Interviewer: The target is a DNA binding HTH domain-containing protein from Gammaproteobacteria: MVTTGSWIQALQAWADQQLSLGNKGILDEATPLFERTLIDIALKHTAGRRRDAANLLGWGRNTLTRKIKELGTTHSTGAKSE

The starting antibody Fv, numbered sequentially along each chain, is: VH: QVQLQQSGAELVKPGASVKLSCKASGYSFRVFEMNWVRQRPEQGLEWIGWILAFFGNTQYNEKFKGKATLTTDTSSSTAYMQLSRLTSEDSAVYFCARDLTITILDYWGQGTLVTVSA VL: DIVMTQSPATLSVTPGDRVSLSCRASQSVGGFLHWYQQKSHESPRLLIKYADELESGIPSRFSGSGSGSDFTLSINSVEPEDVGVYYCQNTKNEPITFGAGTKLELK

Predicted complex (target, then binder):
Amino acid sequence: MVTTGSWIQALQAWADQQLSLGNKGILDEATPLFERTLIDIALKHTAGRRRDAANLLGWGRNTLTRKIKELGTTHSTGAKSE
Amino acid sequence: QVQLQQSGAELVKPGASVKLSCKASGYSFRVFEMNWVRQRPEQGLEWIGWILAFFGNTQYNEKFKGKATLTTDTSSSTAYMQLSRLTSEDSAVYFCARDLTITILDYWGQGTLVTVSA
Amino acid sequence: DIVMTQSPATLSVTPGDRVSLSCRASQSVGGFLHWYQQKSHESPRLLIKYADELESGIPSRFSGSGSGSDFTLSINSVEPEDVGVYYCQNTKNEPITFGAGTKLELK
Repeated sequence: MVTTGSWIQALQAWADQQLSLGNKGILDEATPLFERTLIDIALKHTAGRRRDAANLLGWGRNTLTRKIKELGTTHSTGAKSE
Repeated sequence: QVQLQQSGAELVKPGASVKLSCKASGYSFRVFEMNWVRQRPEQGLEWIGWILAFFGNTQYNEKFKGKATLTTDTSSSTAYMQLSRLTSEDSAVYFCARDLTITILDYWGQGTLVTVSA
Repeated sequence: DIVMTQSPATLSVTPGDRVSLSCRASQSVGGFLHWYQQKSHESPRLLIKYADELESGIPSRFSGSGSGSDFTLSINSVEPEDVGVYYCQNTKNEPITFGAGTKLELK
């Protein structure tokens, strides 16, 4: 059985190292990584049914679709692929 | 503008190794898995594995364990695949591709041709 | 490994035709089935996610249906630019597997 403290310890060590190196905006990577991880797991538990996965995550019925789109979107002044 | 720019074609002898590169731009490189896919002549697509630069963890198709090794250089936003002990069976085009979610591959590199000739 | 079987292997069509491409999984993949198009000398291009969700930027003549183990990609009015090979992809289980492809060509 994996203890619940192991991923928190890894997060603490990573964050402390980032801030010690003077890096800023560390949530710009941490937040999407966290959300992608949970979205992937919720989709697996619901066989790809996005509304059910959103419900498992405590989100509104359209939130998961919006989050996936936001995660896949890049900044550009012109045409972009999604 | 997500782009995946792969290294140029390789012509190698049996038994050699090659290291292919895939330079990413236009997105947060570390937080999306980079996948590798092989396409042999007149055959379909074979998934090789992925690497997530944030943690450095990997997952391999069992068929490619011992053949392929995935690494990254975060400072240059570049993913690498080393192919070892090459044989003619390894002659193929190799693609890198970004994982959007659950290994849905939304952006692909242009492919790198590897030719193994006796 | 989940084997993805695509049929037909080759489909010859006339522009304007409505066509359907089949993908069958050796065991249920739920909704974890995705479609790609690969034109000659190009990389694959994502068309459809989760069996039926059209990727942004893909023409509306493409659609997908099915669940479990039987899936269909439909083109309701084929255009000459649709020539290429179409692959289905399983993401239910590792290893991730693709079908052998259906080649769409003009008569």

Designer: Every structure and binding change here is a computed prediction, not a laboratory measurement.

Interviewer: On the light chain, L:Tyr50 rests against the target's Leu43 and Arg50. Frankly, is L:Y50R bad news for binding?

Designer: No, the prediction is neutral, so the parent sequence stays. Arginine packs against target Gly48 and Arg50, and the heavy chain's H:Ile102 reaches Leu43. That packing may offset the repulsion between neighboring arginines.

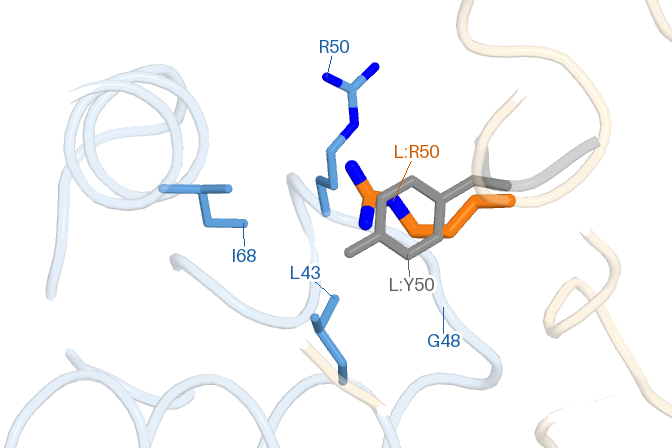
L:Y50R, with the old side chain gray, the new one orange, and target Leu43, Gly48, Arg50 and Ile68 blue. Only one of the repeated predictions is pictured each time, with dashes for its possible hydrogen bonds; some don't hold up in repeat predictions, and the text doesn't count them.

Interviewer: H:Leu100 makes a backbone hydrogen bond to target Arg36 and touches Ile68. Does H:L100M help or hurt?

Designer: It hurts predicted binding and is dropped. The mutant has no reliable placement; perhaps branched leucine fits better than flexible methionine.

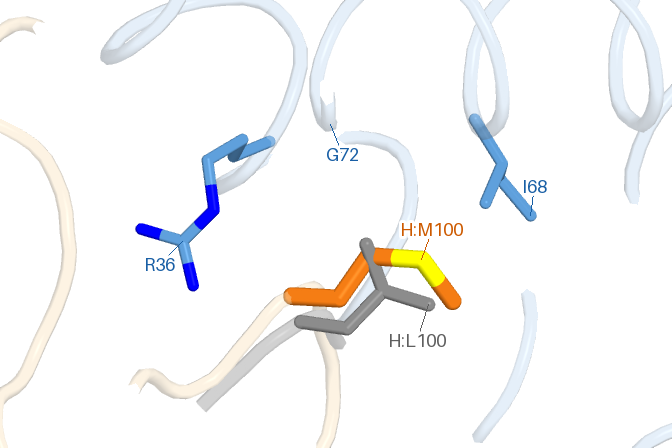
H:L100M with target Arg36, Ile68 and Gly72.

Interviewer: H:Val31 contacts target Glu29, Leu33 and Arg36, H:Ile102 contacts Asp40, and L:Phe32 covers Leu43, Lys44, Ala47 and Gly48. What happens to affinity with H:V31T, H:I102L and L:F32N together?

Designer: Predicted affinity falls sharply, and none is kept. No convincing complex emerges. Lost hydrophobic packing is plausible, but no single mutation can be blamed.

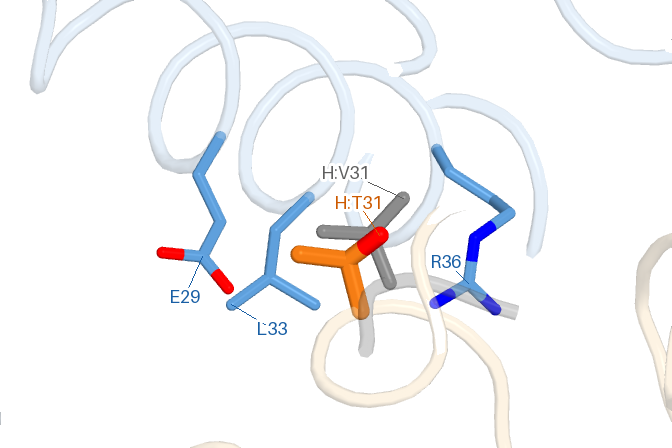
H:V31T with target Glu29, Leu33 and Arg36.

Interviewer: Take L:Phe32 alone, on that same patch. Does L:F32Y hurt binding?

Designer: Yes, predicted binding drops steeply, so phenylalanine stays. The mutant's placement is uncertain. Tyrosine adds only a hydroxyl, which suggests a snug site with little tolerance for extra bulk or polarity.

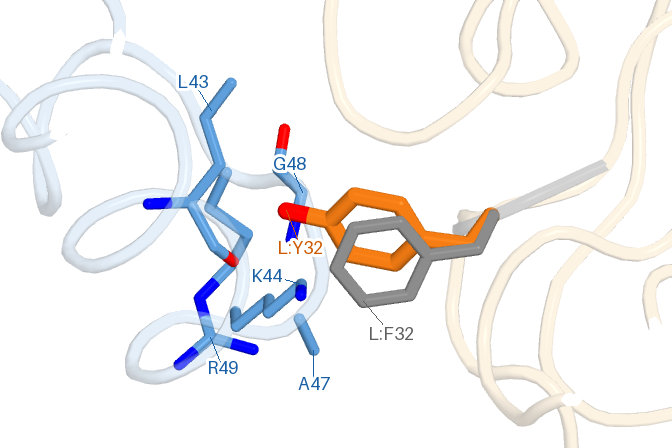
L:F32Y laid onto the parent's pose, with target Leu43, Lys44, Ala47, Gly48 and Arg49.

Interviewer: L:Glu53 lies against target Arg50, forming a salt bridge. Is L:E53D bad news?

Designer: No, it's neutral news in the prediction, and the parent sequence stands. Aspartate keeps both interactions, so the shorter acid apparently suffices. L:Asp52 also pairs with Arg50, H:Val31 reaches Pro32 and H:Leu100 reaches Leu71, without a net benefit.

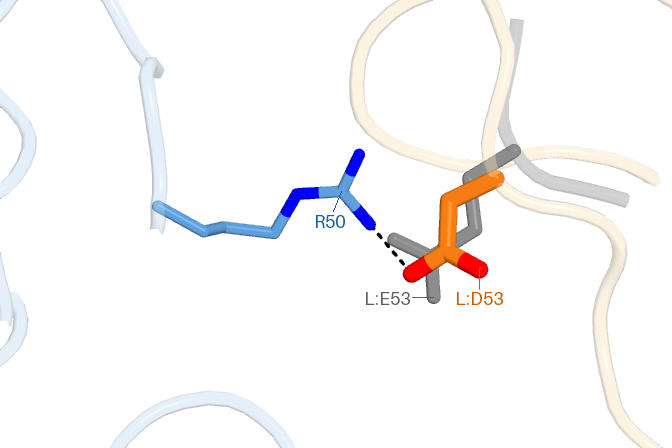
L:E53D with target Arg50.

Interviewer: H:Phe54 sits against target Trp14, Glu29 and Leu33. Does H:F54L help or hurt?

Designer: Neither, as modelled, so it isn't kept. Leucine retains only Trp14, while H:Val31 gains Pro32 and L:Asp52 pairs with Arg50. A smaller hydrophobic side chain seems adequate here.

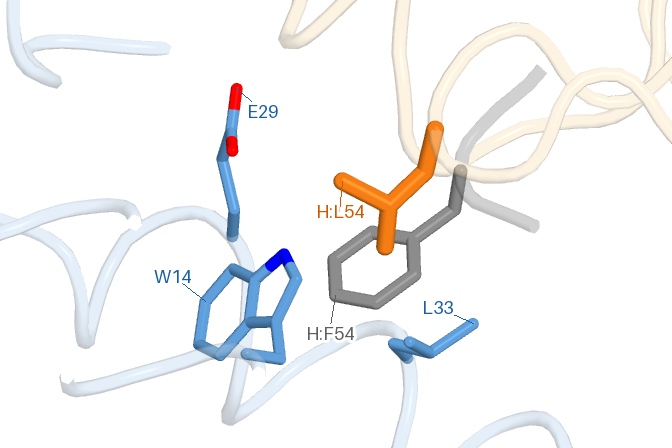
H:F54L with target Trp14, Glu29 and Leu33.

Interviewer: H:Ile102 leans on target Asp40 and makes a backbone hydrogen bond to it. What happens to affinity with H:I102T?

Designer: Predicted affinity rises, and this becomes the parent sequence. Threonine keeps both interactions and adds Leu43, while H:Thr101 gains a hydrogen bond to Asp40. H:Val31 picks up Pro32, and Leu71 trades H:Phe32 for H:Leu100. A smaller, polar residue may let the loop settle around the charged aspartate.

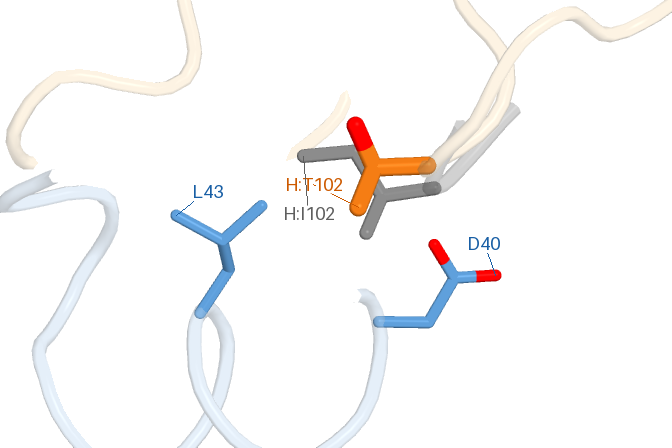
H:I102T with target Asp40 and Leu43.

Interviewer: L:Gly31 shares a backbone-to-backbone hydrogen bond with target Ala47. Does L:G31E hurt binding?

Designer: No, it's predicted to help, and it's carried forward. Glutamate preserves that bond, lies along Gly48 and Arg49, and forms a salt bridge with Arg50. L:Tyr50 adds a backbone hydrogen bond to Arg50. An acid probably suits this arginine-rich stretch, where glycine offers no side chain.

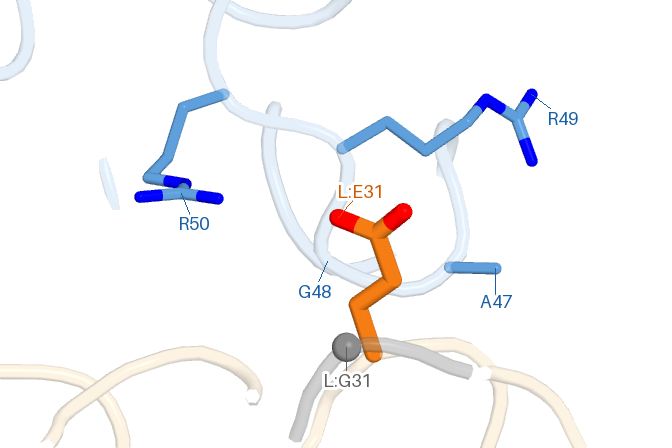
L:G31E with target Ala47, Gly48, Arg49 and Arg50.

Interviewer: H:Leu52 grazes target Leu33, L:Glu53 pairs with Arg50, and L:Glu94 has no consistent contact. Is combining H:L52H, L:E53D and L:E94I bad news?

Designer: No, good news: computed binding rises, and all three join the parent sequence. Histidine only brushes Leu33 and Arg36, aspartate keeps the salt bridge, and isoleucine finds no regular partner. L:Tyr50 loses its hydrogen bond to Arg50. These contacts don't explain the gain, and L:E53D alone is neutral in the starting design.

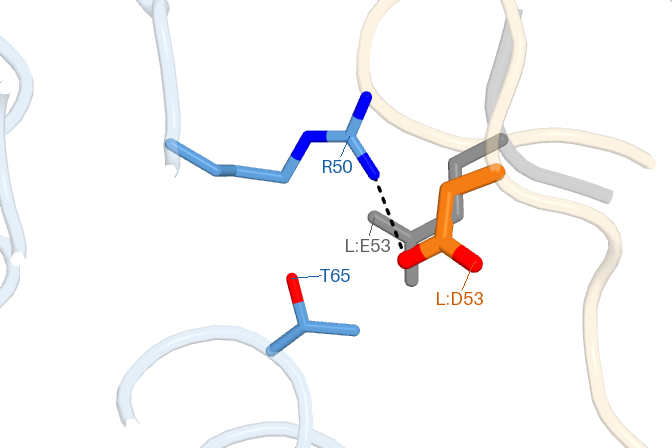
L:E53D with target Arg50 and Thr65.

Interviewer: L:Val29 just skims target Ala47. Does L:V29I help or hurt?

Designer: Neither, by prediction, so valine stays. Isoleucine meets Ala47 just as lightly, so its extra carbon probably has little to engage.

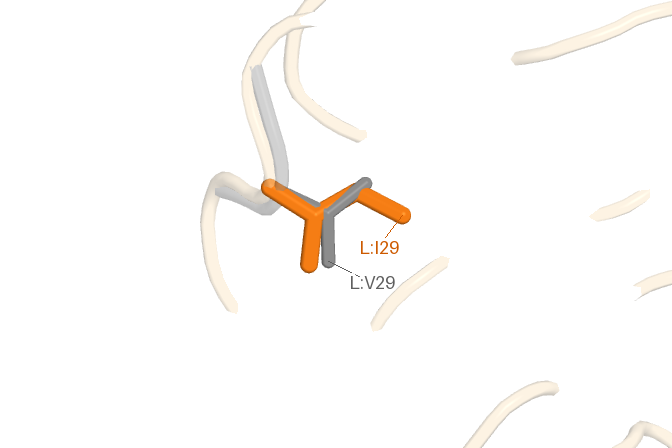
L:V29I, with no target residue close enough to draw.

Interviewer: In this parent, H:Phe32 touches target Arg36 and Leu71, H:Thr101 touches Ile68, and L:Phe32 covers Leu43, Lys44, Ala47 and Gly48. What happens to affinity with H:F32G, H:T101S and L:F32I?

Designer: Expected affinity plunges, and the set is discarded. The complex can't be modelled with confidence. Shrinking three contacting side chains probably strips away packing, though their separate costs are unknown.

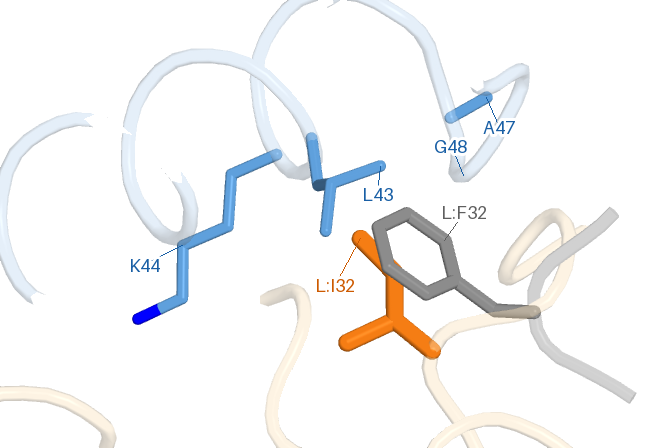
L:F32I with target Leu43, Lys44, Ala47 and Gly48.

Interviewer: H:Phe32 and H:Leu100 both contact target Arg36 and Leu71, the leucine also meets Ile68, and L:Tyr50 rests on Leu43 and Arg50. Do H:F32N, H:L100Y and L:Y50D together hurt binding?

Designer: Yes, severely in the prediction, so the parent sequence holds. There is no trustworthy arrangement to inspect. Two rings give way to small polar groups while leucine becomes bulkier, and any of these could spoil the fit.

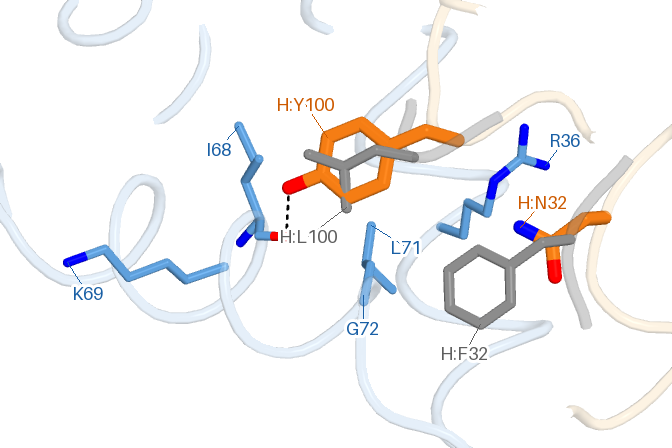
H:L100Y and H:F32N with target Arg36, Ile68, Lys69, Leu71 and Gly72.

Interviewer: H:Asp99 has a salt bridge and a backbone hydrogen bond with target Arg36, while H:Ile104 makes no lasting contact. Honestly, is H:D99T with H:I104V bad news?

Designer: No, predicted binding rises, and both are kept. Yet threonine hardly reaches Arg36, valine has no stable contact, and H:Arg98 loses its hydrogen bond to the backbone of target Gly72. The contacts don't account for this. Removing a charge that is costly to bury might help, but neither mutation is isolated.

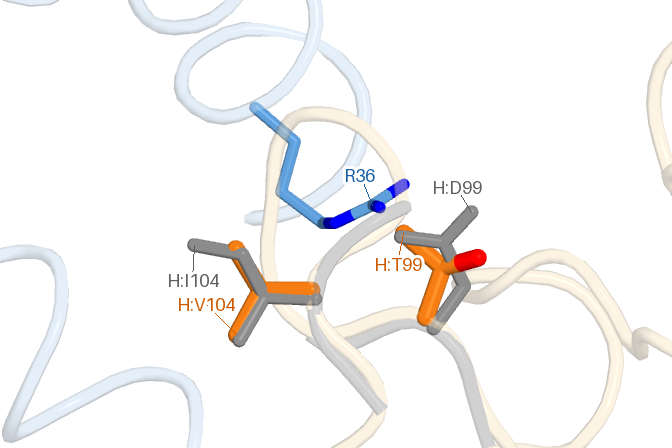
H:D99T and H:I104V with target Arg36.

Interviewer: H:Gly26 brushes target Thr74 and His75, and L:Tyr50 still lies against Leu43 and Arg50. Does H:G26K with L:Y50E help or hurt?

Designer: It hurts modelled binding badly, and both are dropped. Lysine makes the same faint contacts. Glutamate forms a backbone hydrogen bond to Arg50 but loses tyrosine's packing, while H:Arg98 regains Gly72. Lost packing is a plausible cause, since the tolerated arginine at L:50 retains some, but the lysine may contribute.

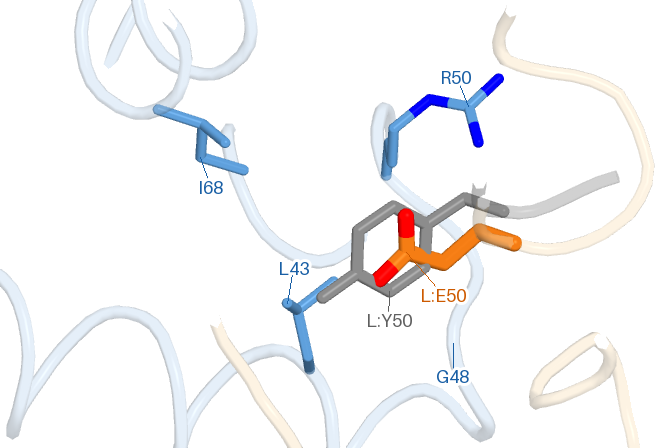
L:Y50E with target Leu43, Gly48, Arg50 and Ile68.

Interviewer: H:Phe32 now rests on target Arg36 alone, and H:Tyr107 grazes Gly72. What happens to affinity with H:F32V and H:Y107M?

Designer: Computed affinity falls, so neither is kept. Valine still meets Arg36, and methionine has no dependable contact. H:Arg98 recovers its Gly72 bond and H:Glu33 is no longer near the like-charged Asp40, both seemingly favorable. The contacts leave the decline unexplained, though the rings may support the binding loops.

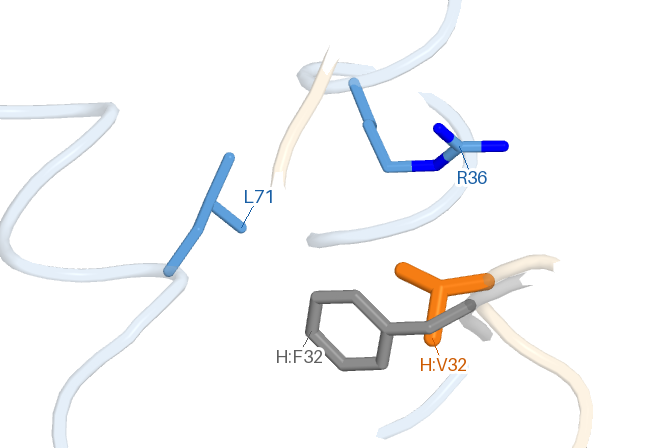
H:F32V with target Arg36 and Leu71.

Interviewer: H:Ser28 lightly touches target Glu29 and Thr77. Does H:S28T hurt binding?

Designer: No, predicted binding is essentially unchanged, and serine stays. Threonine sits more firmly against Glu29, apparently too small an addition to matter.

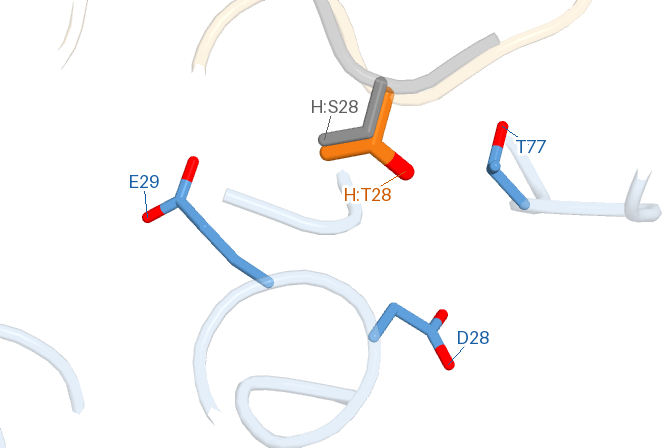
H:S28T with target Asp28, Glu29 and Thr77.

Interviewer: Which design comes out best overall?

Designer: The one carrying H:L52H, H:D99T, H:I102T, H:I104V, L:G31E, L:E53D and L:E94I. Its interface is confidently modelled, and its predicted binding is far better than the starting design's: VH: QVQLQQSGAELVKPGASVKLSCKASGYSFRVFEMNWVRQRPEQGLEWIGWIHAFFGNTQYNEKFKGKATLTTDTSSSTAYMQLSRLTSEDSAVYFCARTLTTTVLDYWGQGTLVTVSA VL: DIVMTQSPATLSVTPGDRVSLSCRASQSVGEFLHWYQQKSHESPRLLIKYADDLESGIPSRFSGSGSGSDFTLSINSVEPEDVGVYYCQNTKNIPITFGAGTKLELK

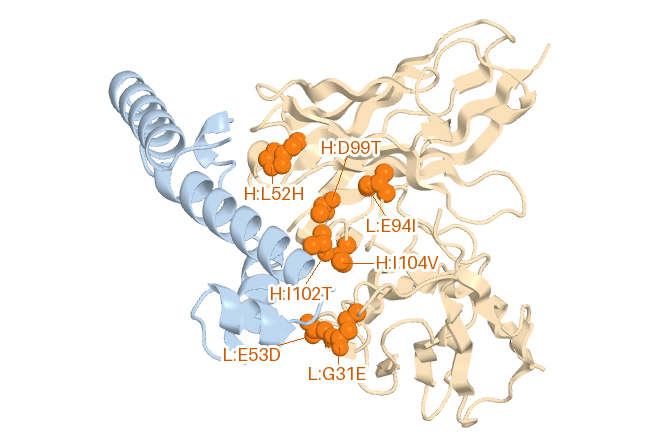
The whole final complex, with the target pale blue, the binder pale orange and the mutated side chains as orange spheres.

Interviewer: What does this target want from a binder?

Designer: The predictions favor hydrophobic packing along its helices. That means phenylalanine at L:32 against target Leu43 and its neighbors, and leucine at H:100 against Ile68 and Leu71. H:Val31, H:Phe54 and H:Phe55 cover Leu33, although H:54 tolerates leucine. H:Phe32 on Arg36 and L:Tyr50 on Leu43 and Arg50 look worth preserving, but the evidence comes from combined mutations, and L:50 accepts arginine.

Around the target's charges, they favor small, polar threonine at H:102 beside Asp40, glutamate at L:31 along the Ala47 to Arg49 loop, and either acid at L:53. In the final model, L:Asp52 and L:Asp53 form the salt bridges with Arg50, while L:Glu31 keeps its packing and backbone bond. H:Arg30 pairs with Glu29 and H:Glu33 with Arg36, where a second acid at H:99 appears dispensable.

They argue against tyrosine at L:32, methionine at H:100, and replacing several packing residues at once. Both mutants with an acid at L:50 also fare far worse in prediction, alongside other mutations, so a nearby target arginine seems a poor reason to trade a well-packed ring for a negative charge.